# Editing an antibody Fv against an ANTAR domain protein

A lone tyrosine, in a loop between helices, is the only tyrosine, phenylalanine or tryptophan in this target, an ANTAR domain-containing protein from Paraglaciecola sp.

Target sequence: MKKITNELELALQAIAEQKTINRAKLLLMQQLNYNESQAHRALQKQAMDQKVSLAEMSGLVIKASGSK

The starting binder was an antibody Fv: VH: EVQLVESGAEVKKPGASVKVSCKASGYTFTDYNIHWVRQAPGQRLEWMGWIMPYSNLAKYSQKFQDRVTITRDTSASTAYMELSSLRSEDTAIYYCARLHERSSGSDDGSDEPGNDYWGQGTLVTVSS VL: QSALTQPASVSGSPGQSITISCTGTSSDTGDFDDVSWFQQHPGKAPKLMLYDVSKRASGVSSRFSGSKSGNTASLTISGLQAEDEADYYCSSHAGSFTLVFGGGTKLTVL

Predicted starting complex, target first:
Amino acid sequence: MKKITNELELALQAIAEQKTINRAKLLLMQQLNYNESQAHRALQKQAMDQKVSLAEMSGLVIKASGSK
Amino acid sequence: EVQLVESGAEVKKPGASVKVSCKASGYTFTDYNIHWVRQAPGQRLEWMGWIMPYSNLAKYSQKFQDRVTITRDTSASTAYMELSSLRSEDTAIYYCARLHERSSGSDDGSDEPGNDYWGQGTLVTVSS
Amino acid sequence: QSALTQPASVSGSPGQSITISCTGTSSDTGDFDDVSWFQQHPGKAPKLMLYDVSKRASGVSSRFSGSKSGNTASLTISGLQAEDEADYYCSSHAGSFTLVFGGGTKLTVL
Repeated sequence: MKKITNELELALQAIAEQKTINRAKLLLMQQLNYNESQAHRALQKQAMDQKVSLAEMSGLVIKASGSK
Repeated sequence: EVQLVESGAEVKKPGASVKVSCKASGYTFTDYNIHWVRQAPGQRLEWMGWIMPYSNLAKYSQKFQDRVTITRDTSASTAYMELSSLRSEDTAIYYCARLHERSSGSDDGSDEPGNDYWGQGTLVTVSS
Repeated sequence: QSALTQPASVSGSPGQSITISCTGTSSDTGDFDDVSWFQQHPGKAPKLMLYDVSKRASGVSSRFSGSKSGNTASLTISGLQAEDEADYYCSSHAGSFTLVFGGGTKLTVL
């Protein structure tokens, strides 16, 4: 029972993270006229440079995109 | 060739604001971060903040966060640094820079050395 | 105050080797694996010499090398030449989204 609950929590977290990443990509594609590959590479590059997860970087990009 | 060209020198009075521009050329502006670094005469380098041009995400040093705003105009390939409530100790040369990014190496077994690019510096003088 | 401590000055004679240290004094510097070194001659913008502790920037002589041990990075210049006389700054990330420079070291070639 406890093992199954932990596996479900991890799966839900991964789905939520992927949704955040996808939203950030769509914003970059719209704002900068990037294709999906370019948007992914931009997020991945910054996540690596800043030593944060791709999901965390994506969340920050989503927050920042609303300001301009 | 990559170039960063800054706006001209400024003379300001205490309490005013200054906005320095940094026009990038020779590369895709939205692919690289722009840092702002200042140096008062005879003093050390001070990192002020940076911006990711593709997202408008900016981060600031704690020292400057209440007075500095870093922005960009992607259609003009230009970054801006605005410093408000100027004081005499803000007299300095202000640089924009495209600094080395740790993810820029090659995967094909060739070593492509990193590089940095700096603007020429903008002298901002604050005096009464 | 700086999270990175450098000696104020270092000197050496032509042909000698010298080492400039850069010590992180804050947990915000993390693994200290992203240290860069910049050279600045009077009246000029800084120039990147080393990045990621030990990798040389484009066009930089192999006389410049870097290493680290724990939270102390070192820049070593072998075969000192007059043109090496300059200020040298280390830098590192100070947390996930900020950068810090060390206080700088004036290298004099005697």

Numbering runs sequentially along each chain. Structures and binding changes were all computed, and none was measured. Each mutant was compared with the parent, the best design up to that point.

## Mutant 1

It was through heavy-chain N33R and E101M and light-chain S96E that the binder was modified, and its predicted affinity fell. The edits shifted charge in CDR-H1, CDR-H3 and CDR-L3. Neither parent nor mutant could be placed reliably on the target, so contacts offered no explanation.

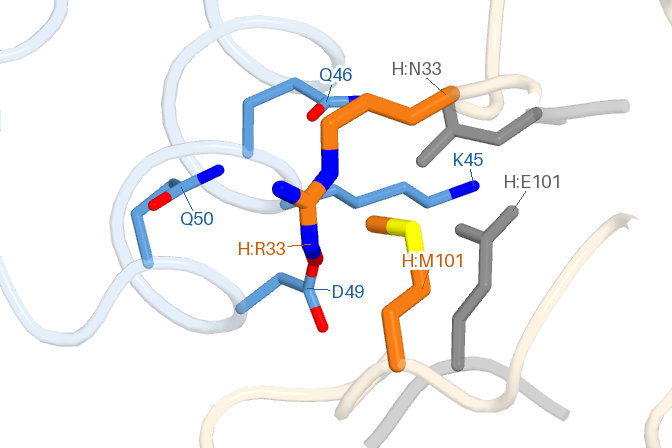
Heavy-chain N33R and E101M with target Lys45, Gln46, Asp49 and Gln50, showing old side chains in gray, new ones in orange and target residues in blue. Dashes in these pictures mark polar contacts in a single prediction; the text goes by what most predictions agree on, which may be fewer bonds.

## Mutant 2

I'd call heavy-chain T30I with L57I a loser for predicted binding. The first edit removed a hydroxyl from CDR-H1, and the second moved a side-chain branch closer to the CDR-H2 backbone. Docking remained uncertain.

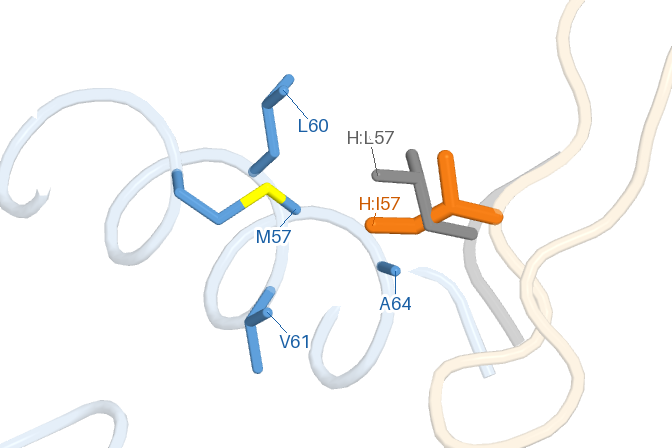
Heavy-chain L57I with target Met57, Leu60, Val61 and Ala64.

## Mutant 3

If heavy-chain R102K and S103R and light-chain F97L were applied, the model said, binding would go down. CDR-H3 gained positive charge and CDR-L3 lost an aromatic ring, but there was no dependable interface to interpret.

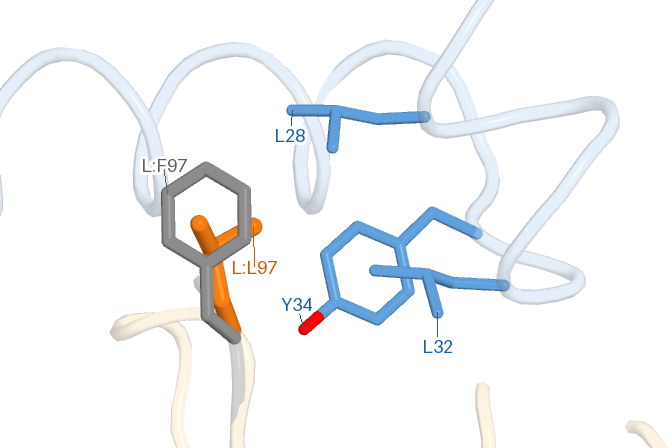
Light-chain F97L with target Leu28, Leu32 and Tyr34, the old binder overlaid on the new pose.

## Mutant 4

As a result of heavy-chain N56T and S103I and light-chain S96D, predicted affinity was lost. Branched side chains entered CDR-H2 and CDR-H3, and an acid entered CDR-L3. The binder's position stayed unresolved.

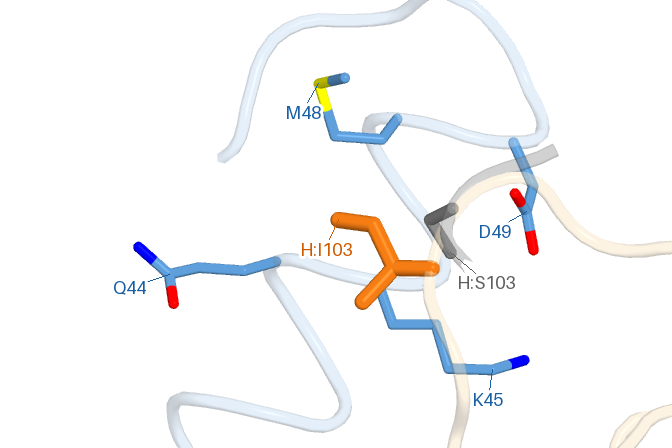
Heavy-chain S103I with target Gln44, Lys45, Met48 and Asp49.

## Mutant 5

Heavy-chain Y54D and S55Y modified the binder, and its computed affinity fell. In effect, the CDR-H2 tyrosine moved one place along and left an acid behind. No trustworthy pose emerged.

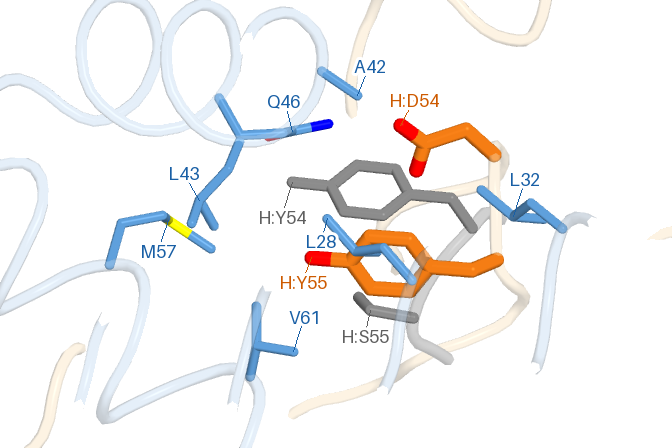
Heavy-chain Y54D and S55Y with target Leu28, Leu32, Ala42, Gln46 and Val61.

## Mutant 6

I'd call heavy-chain D31N and Y54T with light-chain F97H a predicted loser for binding. CDR-H1 lost a charge, while aromatic residues in CDR-H2 and CDR-L3 gave way to more polar ones. The contacts were too uncertain to say which mattered.

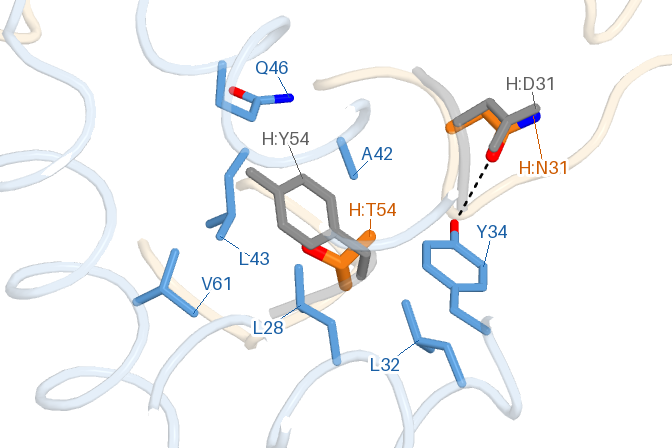
Heavy-chain Y54T and D31N with target Leu28, Leu32, Tyr34 and Gln46.

## Mutant 7

If heavy-chain T30Y and W50T were applied, binding was expected to go down. These edits added a ring to CDR-H1 and removed a larger one from CDR-H2. The model again failed to settle on a placement.

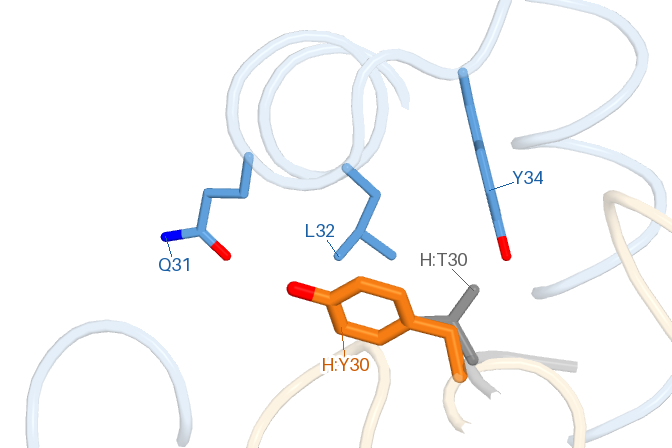
Heavy-chain T30Y with target Gln31, Leu32 and Tyr34.

## Mutant 8

As a result of heavy-chain T30I, N33P and Y54N, computed affinity declined. CDR-H1 lost polar groups, and a small amide replaced the CDR-H2 tyrosine. Without a credible complex, the cause was unclear, and the starting design remained the parent.

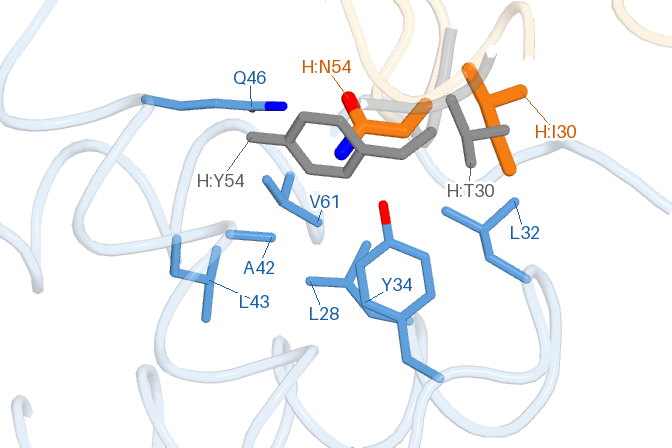
Heavy-chain Y54N and T30I with target Leu28, Leu32, Tyr34 and Ala42.

## Mutant 9

It was through heavy-chain Y54I and G105E and light-chain D33W that the binder changed, and its predicted affinity rose sharply. A defined pose appeared, with heavy-chain Ile54 in CDR-H2 resting against target Leu28, Leu32 and Ala42, a nonpolar patch on the helices. Heavy-chain Glu105 in CDR-H3 and light-chain Trp33 in CDR-L1 made no lasting contact.

I inferred that an aliphatic side chain suited this patch better than tyrosine or the polar aspartate, threonine and asparagine, although no mutant isolated that edit. All three edits were carried into the new parent.

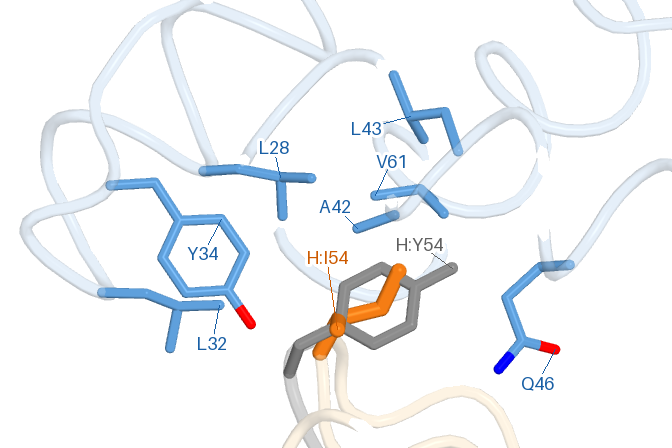
Heavy-chain Y54I with target Leu28, Leu32, Tyr34 and Ala42.

## Mutant 10

I'd call heavy-chain D31E, I54V and N56D a losing set for predicted binding. Heavy-chain Glu31 kept the backbone hydrogen bond to target Lys45. The shorter Val54 still met target Leu28 and Leu32 but traded Ala42 for Tyr34. Heavy-chain Asp56 formed a salt bridge with target Lys68, which the asparagine had only grazed.

Meanwhile, heavy-chain Ser103 lost its packing against target Met48 and a hydrogen bond to Asp49. A salt bridge at the target's chain end apparently could not offset these changes.

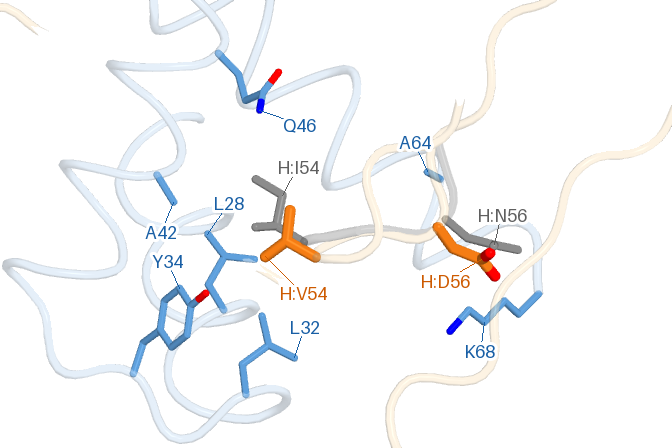
Heavy-chain I54V and N56D with target Leu28, Leu32, Tyr34, Ala42 and Lys68.

## Mutant 11

If heavy-chain D31N, I54M and S103L were applied, modelled binding would stay about flat. Heavy-chain Asn31 kept its backbone bond to target Lys45 and added a hydrogen bond to Tyr34. The flexible Met54 held target Leu28 and Ala42 and reached Leu43 and Gln46, but left Leu32.

Heavy-chain Leu103 retained contact with target Met48 and the backbone bond to Asp49, but lacked serine's hydroxyl for the side-chain bond. Gains and losses may have cancelled, and the parent stayed.

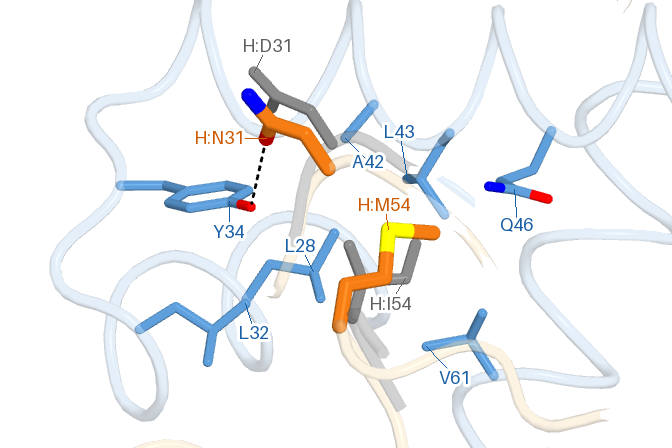
Heavy-chain I54M and D31N with target Leu28, Leu32, Tyr34, Leu43 and Gln46.

## Mutant 12

As a result of heavy-chain T30E, R102S and S103R, much of the predicted affinity was lost, along with any reliable pose. In the parent, heavy-chain Thr30 had touched target Leu32 and hydrogen-bonded to Tyr34. Heavy-chain Arg102 had bonded to the backbone of target Asp49 and lain against Lys51, while Ser103 had engaged target Met48 and Asp49. Disturbing CDR-H1 and CDR-H3 together probably removed support on both sides of the site.

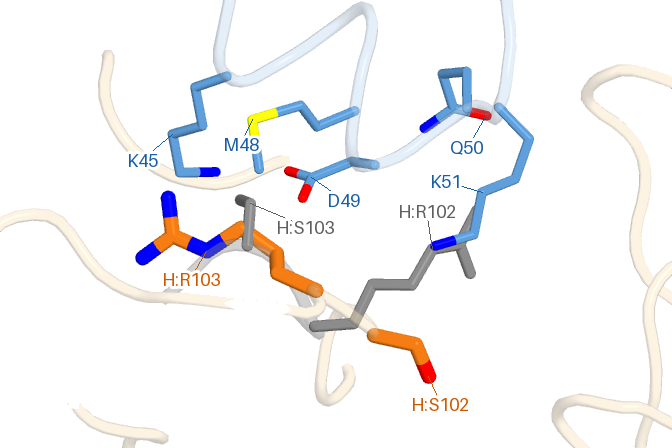
Heavy-chain S103R and R102S with target Met48, Asp49, Gln50 and Lys51.

## Mutant 13

Heavy-chain S55A, N56P and E101S modified the binder, and its predicted affinity rose. Heavy-chain Glu101 had formed a salt bridge with target Lys45, but sat close to the likewise negative Asp49. Ser101 hydrogen-bonded to that aspartate instead, plausibly relieving repulsion. In CDR-H2, Ala55 exchanged the serine's contact with target Val61 for a backbone bond to Ser65, and Pro56 merely brushed target Ala64.

Elsewhere, heavy-chain Tyr32 settled against target Lys45 and heavy-chain Asp107 paired with target Arg41, while heavy-chain Ser103 lost a hydrogen bond to target Asp49. All three edits were kept, their separate contributions unknown.

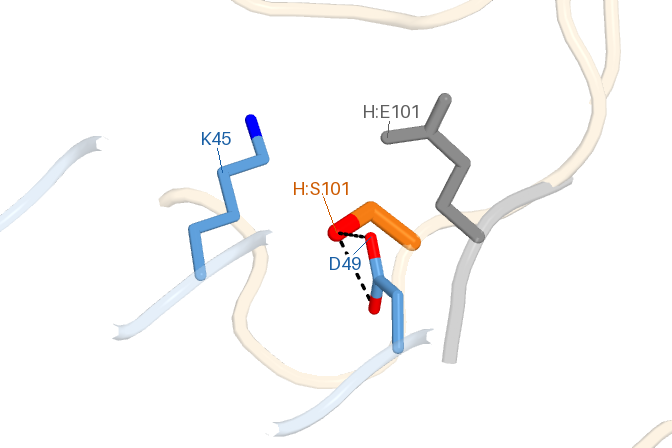
Heavy-chain E101S with target Lys45 and Asp49.

## Mutant 14

I'd call heavy-chain T30W, M52I and L57M a heavy loser for predicted binding. Heavy-chain Trp30 still touched target Leu32, but the threonine's hydrogen bond to Tyr34 was gone. Ile52 met target Gln46 and Met57 as methionine had, and heavy-chain position 57 moved from target Ala64 to Leu60.

Heavy-chain Ile54 also slid off target Leu28 toward Ala42 and Gln46. That shift and the missing hydrogen bond were plausible causes of the drop.

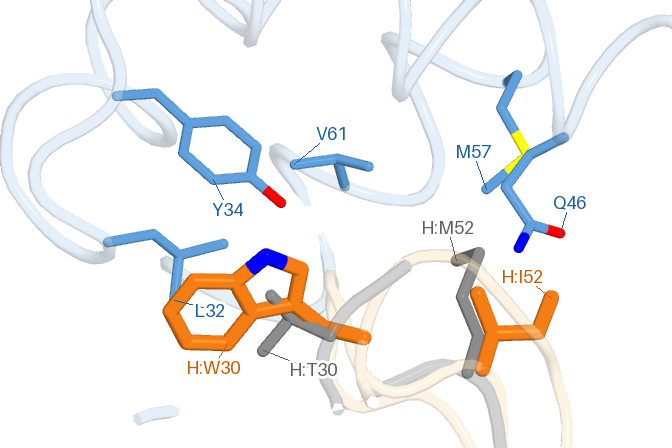
Heavy-chain M52I and T30W with target Leu32, Tyr34, Gln46 and Met57.

## Mutant 15

If heavy-chain P53A and S101P were applied, binding was predicted to go up. Position 53 in CDR-H2 had no persistent contact before or after, and Pro101 only skimmed target Asp49, giving up the serine's hydrogen bond. Heavy-chain Ile54 added target Ala42 and Gln46 while holding Leu28, and heavy-chain Ala55 met target Val61.

The contacts of heavy-chain Tyr32 with target Lys45, heavy-chain Asp107 with target Arg41, and light-chain Trp33 with target Lys51 faded. The benefit may have been indirect, as moving prolines can reshape loops and so seat CDR-H2 more closely. This mutant became the parent.

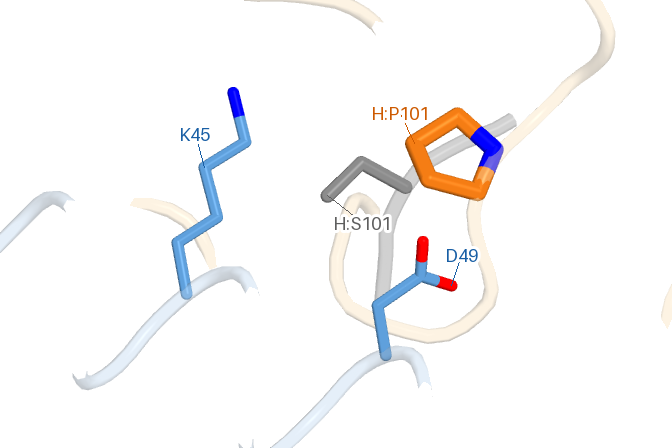
Heavy-chain S101P with target Lys45 and Asp49.

## Mutant 16

As a result of heavy-chain Y32R and R102G, predicted affinity dropped. Heavy-chain Arg32 brought positive charge near target Lys45, which tyrosine had only lightly touched. Heavy-chain Arg102, despite its own charge near target Lys51, had hydrogen-bonded with Asp49 and lain along Asp49, Gln50 and Lys51. Glycine kept none of this.

Heavy-chain Ser103 also left target Met48, although light-chain Trp33 regained target Lys51. Repulsion and a looser CDR-H3 could both have contributed, and the parent was retained.

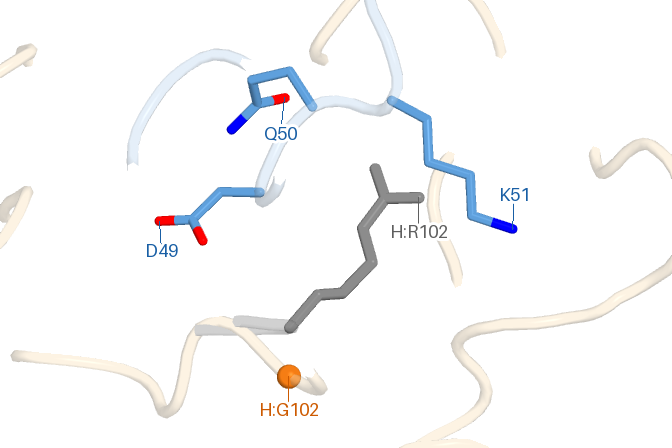
Heavy-chain R102G with target Asp49, Gln50 and Lys51.

## What the predictions favored

Mutant 15 was the best design, predicted to bind far better than the start, with a moderately confident interface. It carried heavy-chain P53A, Y54I, S55A, N56P, E101P and G105E, and light-chain D33W.

Final sequence: VH: EVQLVESGAEVKKPGASVKVSCKASGYTFTDYNIHWVRQAPGQRLEWMGWIMAIAPLAKYSQKFQDRVTITRDTSASTAYMELSSLRSEDTAIYYCARLHPRSSESDDGSDEPGNDYWGQGTLVTVSS VL: QSALTQPASVSGSPGQSITISCTGTSSDTGDFWDVSWFQQHPGKAPKLMLYDVSKRASGVSSRFSGSKSGNTASLTISGLQAEDEADYYCSSHAGSFTLVFGGGTKLTVL

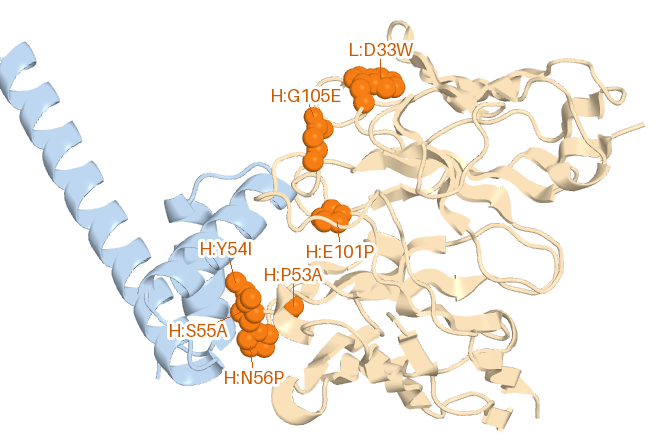
The final complex, with the target pale blue, the binder pale orange and side chains differing from the start as orange spheres.

The predictions favored nonpolar CDR-H2 side chains against the target's helices. Heavy-chain Ile54 covered target Leu28, Leu32, Ala42 and Gln46, and methionine there appeared tolerable. Heavy-chain Met52 met target Gln46 and Met57, while Ala55, Pro56 and Leu57 lined target Val61, Ala64 and Ser65. Aromatic heavy-chain Trp50 and light-chain Phe97 both touched target Gln50, and the phenylalanine also reached Val52 and Leu60.

Around this packing, the models favored hydrogen bonds from heavy-chain Thr30 to target Tyr34, heavy-chain Asn33 to target Gln46, the heavy-chain Asp31 backbone to target Lys45, and light-chain Ser96 to the target Gln50 backbone. CDR-H3 did best with an uncharged proline at 101, a long arginine at 102 along target Asp49 to Lys51, and serine at 103 against target Met48.

Since every mutant combined edits, the cautions were inferences. On the heavy chain, the predictions argued against polar residues or the shorter valine at 54, replacing Thr30 or Arg102, placing an acid beside target Asp49, and bringing arginine at 32 close to target Lys45.